# Designing a minibinder against a putative N-acetylmannosaminyltransferase

The target is a putative bacterial N-acetylmannosaminyltransferase.

Target sequence: MNDRRINVLGVGISVLTLDTAIDAINEAIAAGRQGYVTVTGVHGISECQRDPELKRIHNASLLSTPDGMPLTWLGRLQGLGPAEMDRVYGPDLMLRIFAAGQKTADHPKGLKHYLMGGGEGVAEILRGKLLTRFPNAEIVGIQTPPFRPLTTEEEFEFVAELNRLRPDCLWVGLSTPKQERFMADLLSRYGAESTGPLKLPAPLVMFGVGAAFDFHAGLVPQAPRWIQRAGMEWGYRLAKEPRRLWRRYLTNNPLFLARIAMQLSGLKKYELHELPASKVQS

Starting minibinder: MSLKEELKKKVKKFFGKEFEKLIKKYEKILEEADDLDDEEFARKMFNIYGQFFSLSFKFSFILSLL

Folding the sequences together gives this model.
């Protein structure tokens, strides 16, 4: 699979649709790959502008999916139609991978999933709802990690558990930037190319899906689909919590637009450094 | 390269640096946002938007002369 990306402020955003993202993920699993998928939106790209390590993490991903409509509009400016690049929303990606990975007559093994994240009790609720919706899906483990980084011993225990359970997909619901750092650190310390003796299983594709845990567990309502497609999801959330969010949403968007205008006009050059995931094979 | 094209390149380089300075000021205001009351925050945002408008006007005007 080719992992073509557009350059958004030095962050490589994958040129794909939900369908082609699923195909790429299945191909990576079939090839025995280890890696992570970042679900990348405007907020994540904005965080990358003040955090070079986070930018490197996004650019080292198997895929950086376009989580928001503005990223697809930037694709349109580069001649990429909706059949080539469309929104890949993390909550939808999760449901589509679960649906496609169910055991069937044609795919009797199916995909194995591990859920890590959410608040107390959330992963349990999520597991139940996912299995109700996808009765032939397989969730081999769940974990609610502490509200702190894992100790070295806890990491070893987690990797050992992954080797016992051998999930194909690890779903990480910790929030940005914790989840991206967690996935990148896990791959760096225990991936096939790491120097230590303890290794992650292969294949293993990790997904940083943040709020999807709360959305699919039924604890937080999602914006209506038409609001999501119009790119007004931020407005929906602002209307629900205006006093908490007005400063962040109404000011962060103009800053993103100012940076994009500088990139598109050529007033500032943003280079895609350290982009090893531009090719699917390793 | 013509003299006109070299002038445009230098103008873009100069204004690119000036816009980057404004973006850094903007970022600093956002980093300090929780420490500002709504009045102070609004004043700082109004001021920074004014600076963006002024710089954008100067850039567009000078570029139109080339």
């Amino acid at each position: 699979m080719n992992d073509r990306r557009i350059n958004v402020l030095g962050v490589g955003i994958s040129v794909l649709t939900l369908d082609t993202a699923i195909d790429a993920i299945n191909e990576a699993i079939a090839a025995g790959r280890q890696g992570y998928v970042t679900v990348t939106g405007v907020h994540g790209i904005s965080e990358c502008q003040r955090d070079p390590e986070l930018k490197r993490i996004h650019n080292a991903s198997l895929l950086s999916t376009p989580d928001g409509m503005p990223l697809t509009w930037l694709g349109r400016l580069q001649g990429l139609g909706p059949a080539e690049m469309d929104r890949v929303y993390g909550p939808d990606l999760m449901l589509r991978i679960f649906a496609a990975g169910q055991k069937t007559a044609d795919h009797p093994k199916g995909l194995k999933h591990y859920l890590m994240g959410g608040g107390e009790g959330v992963a349990e609720i999520l597991r139940g709802k996912l299995l109700t919706r996808f009765p032939n899906a397989e969730i081999v483990g769940i974990q609610t990690p502490p509200f702190r980084p894992l100790t070295t011993e806890e990491e070893f225990e987690f990797v050992a558990e992954l080797n016992r359970l051998r999930p194909d997909c690890l779903w990480v619901g910790l929030s940005t930037p914790k989840q991206e750092r967690f996935m990148a650190d896990l791959l760096s310390r225990y991936g096939a190319e790491s120097t230590g003796p303890l290794k992650l299983p292969a294949p293993l594709v990790m997904f940083g899906v943040g709020a999807a845990f709360d959305f699919h567990a039924g604890l937080v309502p999602q914006a209506p689909r038409w609001i999501q497609r119009a790119g007004m999801e931020w407005g929906y959330r602002l209307a629900k919590e205006p006093r908490r969010l007005w400063r962040r949403y109404l000011t962060n968007n103009p800053l993103f637009l100012a940076r994009i205008a500088m990139q598109l006009s050529g007033l500032k050059k943003y280079e895609l450094h350290e982009l090893p995931a531009s090719k699917v094979q390793s | 390269m013509s003299l006109k094209e070299e002038l445009k390149k230098k103008v873009k380089k100069f204004f690119g640096k000036e816009f980057e300075k404004l973006i850094k000021k903007y970022e600093k205001i956002l980093e300090e946002a929780d420490d500002l009351d709504d009045e102070e925050f609004a004043r700082k945002m109004f001021n920074i938007y004014g600076q963006f408008f002024s710089l954008s006007f100067k850039f567009s005007f000078i570029l139109s002369l080339l």

Every structure and binding outcome described here is computed by a prediction model rather than measured.

## Glu27 to Ser

Glu27, in the binder's first helix, forms a salt bridge with target Arg259. What happens with a small, neutral serine there?

Result: Predicted binding is reduced, and the model cannot place the variant with confidence. Serine has neither glutamate's charge nor its reach, so the lost salt bridge is the likely cause.

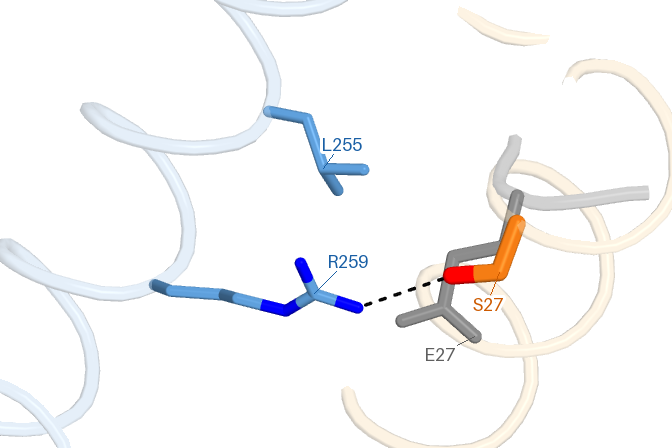
Glu27 to Ser near target Leu255 and Arg259, with the old side chain in gray, the new one in orange and target residues in blue. Throughout, dashed lines are the polar contacts of just the one model drawn; the text follows the consensus of the predictions, so the two can differ.

## Lys12 to Asn

Lys12, also in the first helix, rests against Leu267 in a target loop. How does the shorter asparagine compare?

Result: Predicted binding is essentially unchanged. Asparagine still reaches target Leu267, suggesting that this contact does not need a positive charge.

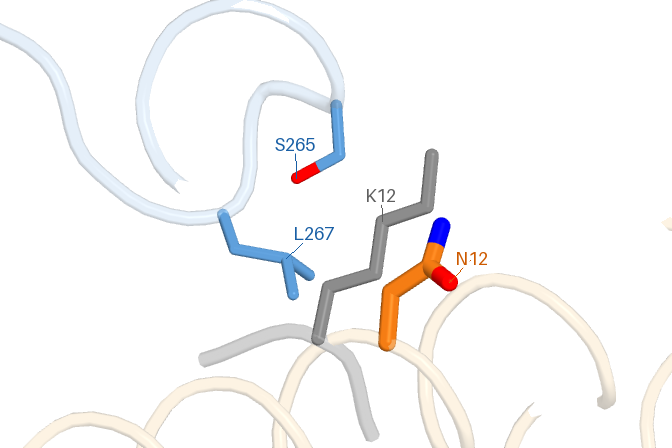
Lys12 to Asn beside target Ser265 and Leu267.

## Phe19 to Tyr and Leu36 to Ile

Phe19, in the first helix, packs against target Met262 and Leu267. Leu36, in the loop between the binder's helices, hydrogen-bonds through its backbone to target Arg247. What comes of adding a hydroxyl to one and rearranging the branch of the other?

Result: The calculation disfavors the pair and finds no reliable binding pose. A hydroxyl may sit poorly between two nonpolar target side chains, though this variant cannot separate the substitutions.

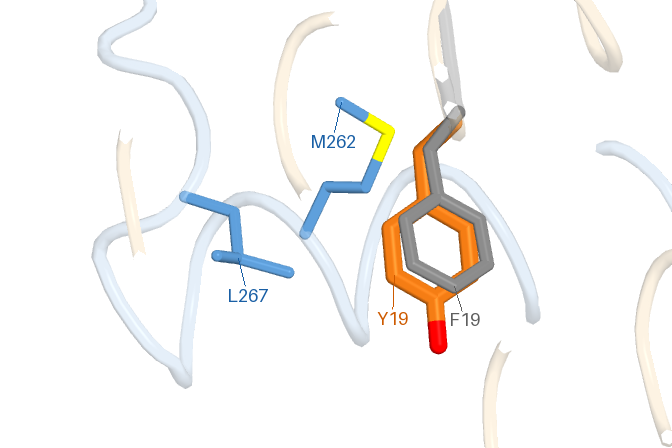
Phe19 to Tyr with target Met262 and Leu267.

## Lys12 to Arg and Phe41 to Lys

Binder Lys12 touches target Leu267, while Phe41, in the second helix, lies against target Trp246, Arg247 and Thr251. How does the binder fare with arginine and lysine in these places?

Result: It is expected to be a weaker binder, and its position on the target is uncertain. The Phe41 substitution is the likelier cause, since it removes a broad packing surface and puts positive charge near target Arg247, but it is not tested alone.

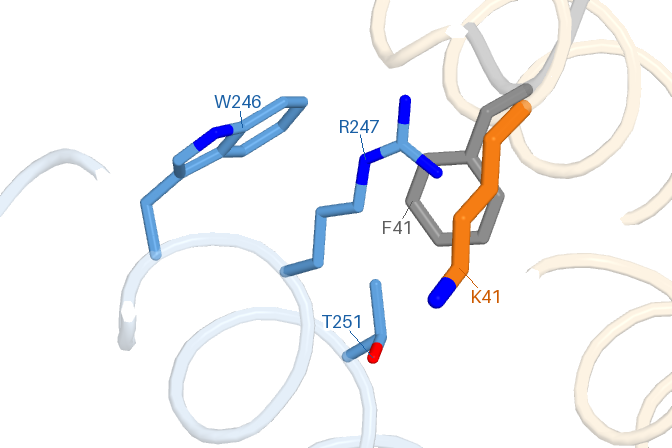
Phe41 to Lys, overlaid on the earlier design's pose, with target Trp246, Arg247 and Thr251.

## Phe59 to Trp

Phe59, late in the second helix, contacts target Leu267. Does a larger ring make a difference?

Result: The prediction is about level with the working design, which is still the starting sequence. Tryptophan touches target Ser265 as well as Leu267, and binder Lys12 now meets target Gly266. There seems to be room here, but little reward for filling it.

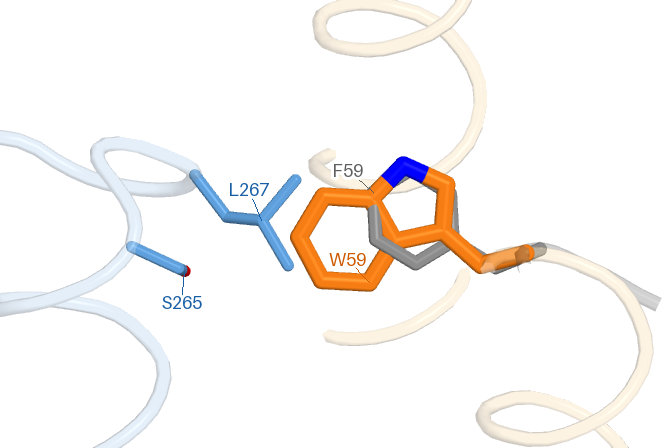
Phe59 to Trp next to target Ser265 and Leu267.

## Leu36 to Asp and Phe41 to Tyr

The binder's Leu36 backbone holds target Arg247, and its Phe41 ring covers target Trp246, Arg247 and Thr251. What do an acidic loop residue and a ring hydroxyl do?

Result: Predicted binding stays about the same. Asp36 keeps the backbone bond, while Tyr41 retains all three packing partners and adds a hydrogen bond to target Thr251. A new hydrogen bond may bring little when its partners must give up water to form it.

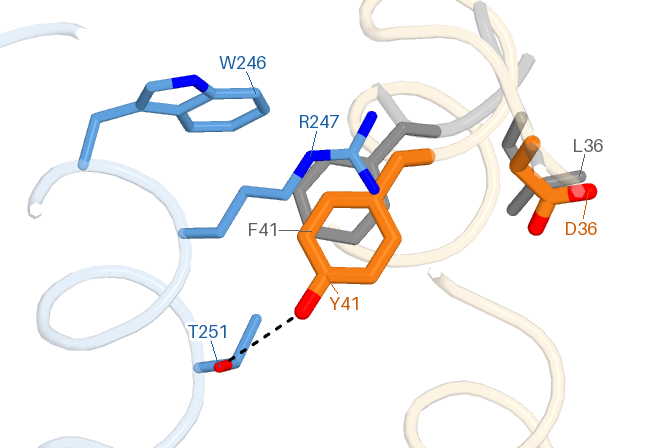
Leu36 to Asp and Phe41 to Tyr with target Trp246, Arg247 and Thr251.

## Tyr26 to Met

Tyr26, in the first helix, packs against target Thr251 and Leu255 and hydrogen-bonds to the Thr251 backbone. What if it becomes a flexible, nonpolar methionine?

Result: The variant comes out neither ahead nor behind in the prediction. Met26 gives up the hydrogen bond and settles against target Pro254 and Leu255. Binder Phe41 gains contact with target Leu250, while binder Glu20 stops packing against target Lys268. Nonpolar contact appears sufficient at position 26.

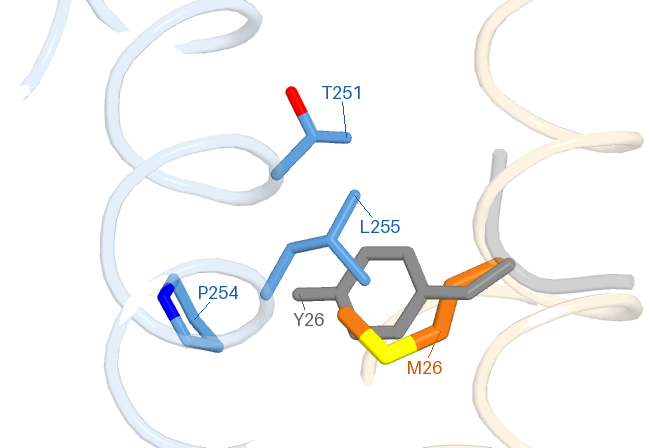
Tyr26 to Met among target Thr251, Pro254 and Leu255.

## Leu36 to Glu and Phe41 to Tyr

Binder Leu36 offers its backbone to target Arg247, which Phe41 also touches along with Trp246 and Thr251. How does Tyr41 do with a longer acid in the loop?

Result: Again, predicted binding is about unchanged. Glu36 keeps the backbone bond, and Tyr41 packs against target Trp246 and Arg247 and hydrogen-bonds to Thr251. Neither acid at position 36 forms a salt bridge, so the backbone seems to be the working part.

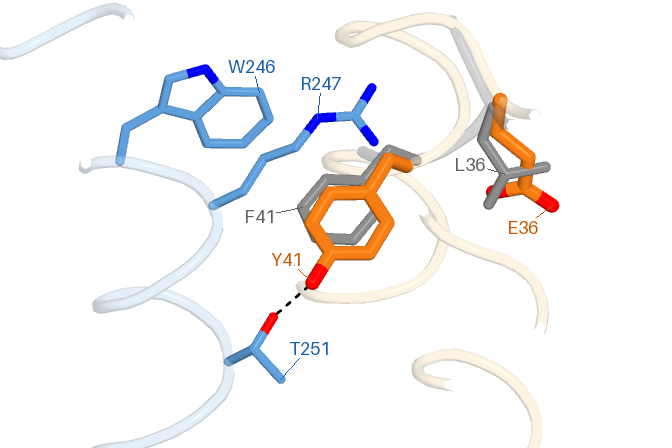
Leu36 to Glu and Phe41 to Tyr with target Trp246, Arg247 and Thr251.

## Tyr26 to Glu and Phe41 to Leu

These two binder rings share target Thr251, with Tyr26 also touching Leu255 and Phe41 touching Trp246 and Arg247. What follows from replacing both?

Result: The change is computed to be unfavorable, with no dependable pose. Glutamate brings charge to a largely nonpolar patch, and leucine covers less surface than phenylalanine. Either or both could be responsible.

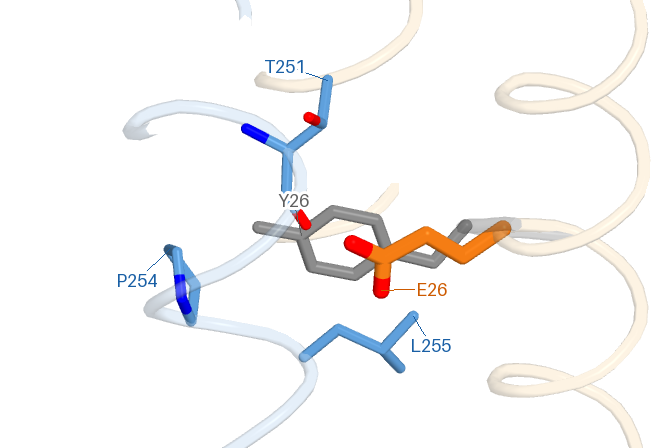
Tyr26 to Glu near target Thr251, Pro254 and Leu255.

## Asp37 to Asn

Asp37, in the binder's loop, makes another backbone hydrogen bond to target Arg247. Does neutralizing its side chain matter?

Result: The calculation shows no real preference. Asn37 only grazes the arginine, which suggests that this particular bond is dispensable.

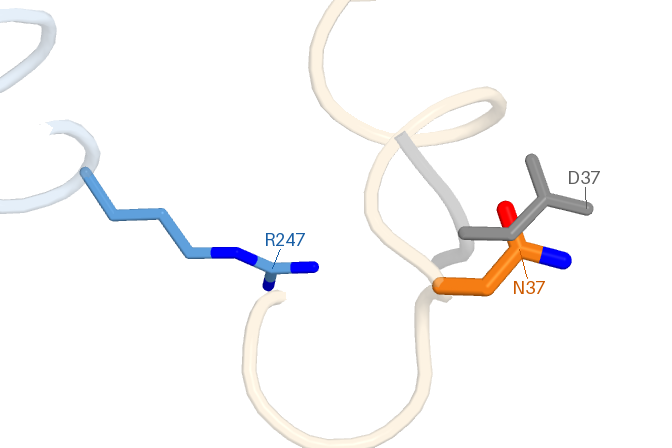
Asp37 to Asn beside target Arg247.

## Ala33 to Tyr

Ala33, at the end of the first helix, also binds target Arg247 through its backbone. What does a bulky ring do here?

Result: Predicted binding holds roughly steady. Tyr33 keeps the bond and leans against the arginine, while binder Asp37 loses its own bond to it. The gain and loss may offset each other.

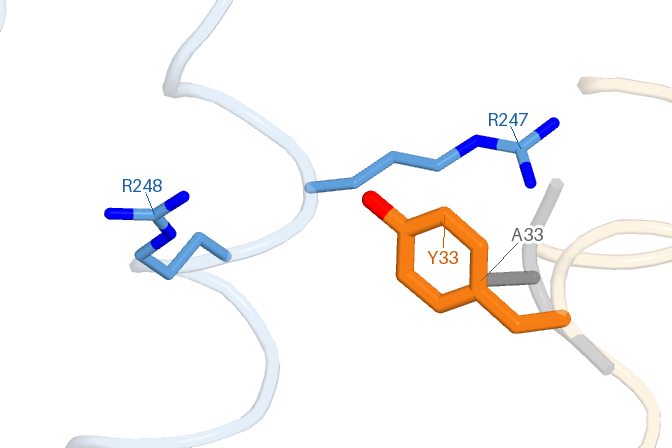
Ala33 to Tyr with target Arg247 and Arg248.

## Leu36 to Ile and Asp37 to Asn

Both loop residues hydrogen-bond to target Arg247 through their backbones. How does the binder respond when they change together?

Result: It is expected to bind about as well as before, although both residues now barely brush the arginine. Since Ile36 is tolerated here, Tyr19 becomes the stronger suspect in the earlier Phe19 and Leu36 variant.

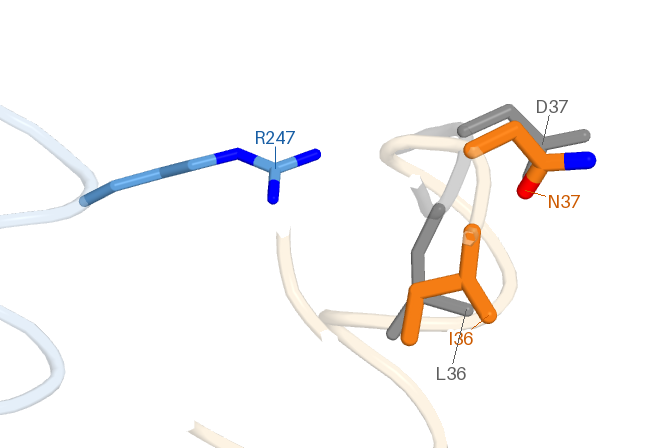
Leu36 to Ile and Asp37 to Asn beside target Arg247.

## Leu30 to Arg and Met45 to Ile

Leu30 in the first helix and Met45 in the second both pack against target Thr251. What happens with a long, charged side chain at 30 and a shorter, branched one at 45?

Result: Predicted binding is greatly improved, and this variant becomes the working design. Arg30 lies along target Arg50, Thr251 and Leu255, while Ile45 makes only glancing contact with target Leu250 and Thr251. Binder Glu27 gains a salt bridge to target Arg50, which may offset the repulsion between the two arginines.

Binder Tyr26 and Phe41 also pick up target Pro254 and Leu250, respectively, though the hydrogen bonds from Tyr26 to target Thr251 and from Asp37 to target Arg247 are lost. The broader interface plausibly explains the gain, but neither substitution can be credited alone.

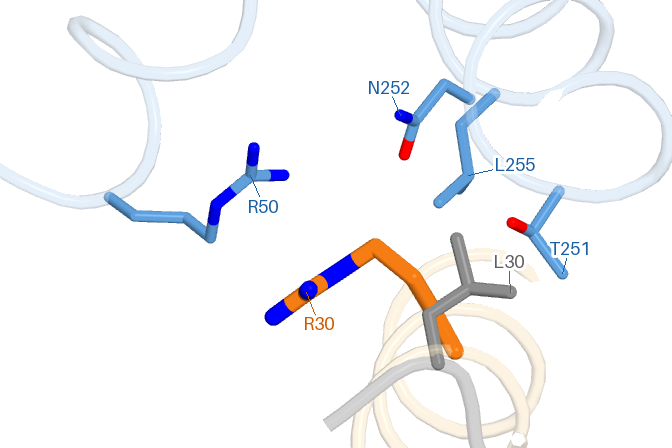
Leu30 to Arg with target Arg50, Thr251, Asn252 and Leu255.

## Tyr49 to Phe and Phe59 to Tyr

In the working design's second helix, Tyr49 touches target Pro254 and hydrogen-bonds to the backbone of target Leu250, while Phe59 touches target Leu267. What if the hydroxyl moves from one ring to the other?

Result: The variant comes out ahead in the prediction, and both substitutions are carried forward. Each ring keeps its packing partner, though position 49 loses its hydrogen bond. Binder Ile23 and Glu27 gain contacts with target Ala258 and Leu255, respectively, and Asp37 regains its bond to target Arg247. The helices may seat more snugly, but the contacts do not reveal which substitution helps.

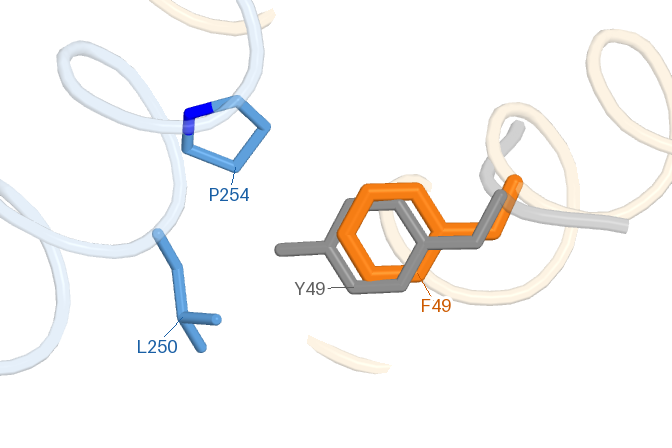
Tyr49 to Phe next to target Leu250 and Pro254.

## Ala42 to Leu

Ala42, in the second helix, has no consistent contact with the target. What does a larger nonpolar side chain do there?

Result: The calculation favors leucine, and it joins the working design. Leu42 reaches target Trp246, probably burying surface that alanine leaves open. Binder Asp37 loses its backbone bond once more, again suggesting that it matters little.

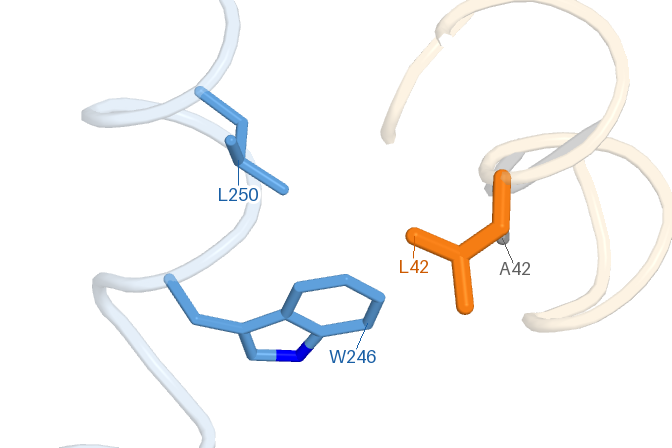
Ala42 to Leu with target Trp246 and Leu250.

## The final design

The best design carries Leu30 to Arg, Ala42 to Leu, Met45 to Ile, Tyr49 to Phe and Phe59 to Tyr. It is expected to be a much stronger binder than the starting design, and its interface is modelled with confidence.

Final sequence: MSLKEELKKKVKKFFGKEFEKLIKKYEKIREEADDLDDEEFLRKIFNIFGQFFSLSFKYSFILSLL

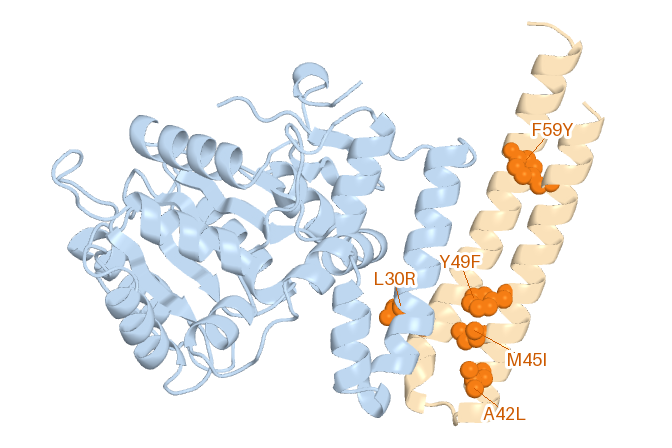
The final complex, with the target in pale blue, the binder in pale orange and side chains that differ from the start as orange spheres.

## What this target wants from a binder

The predictions favor nonpolar coverage of the target from Trp246 to Leu267. On the binder, that means an aromatic ring at 41 and leucine at 42 against target Trp246, tyrosine or methionine at 26 against Pro254 and Leu255, and Phe19 against Met262 and Leu267. Binder Ile23 and Phe52 add packing at target Ala258, though neither is varied. Arg30 with Ile45, and Phe49 with Tyr59, are favored as pairs.

Acidic binder residues meet the target's positive charges: Glu27 pairs with Arg50 and Arg259, Glu20 with Lys268, and Asp38 with Arg247. Only Glu27 is tested, and the calculation favors keeping it. Binder positions 12, 33, 36, 37 and 59 look more forgiving.

The predictions argue against serine at 27. Less certainly, because each came with a second substitution, they also argue against tyrosine at 19, glutamate at 26, and lysine or leucine at 41.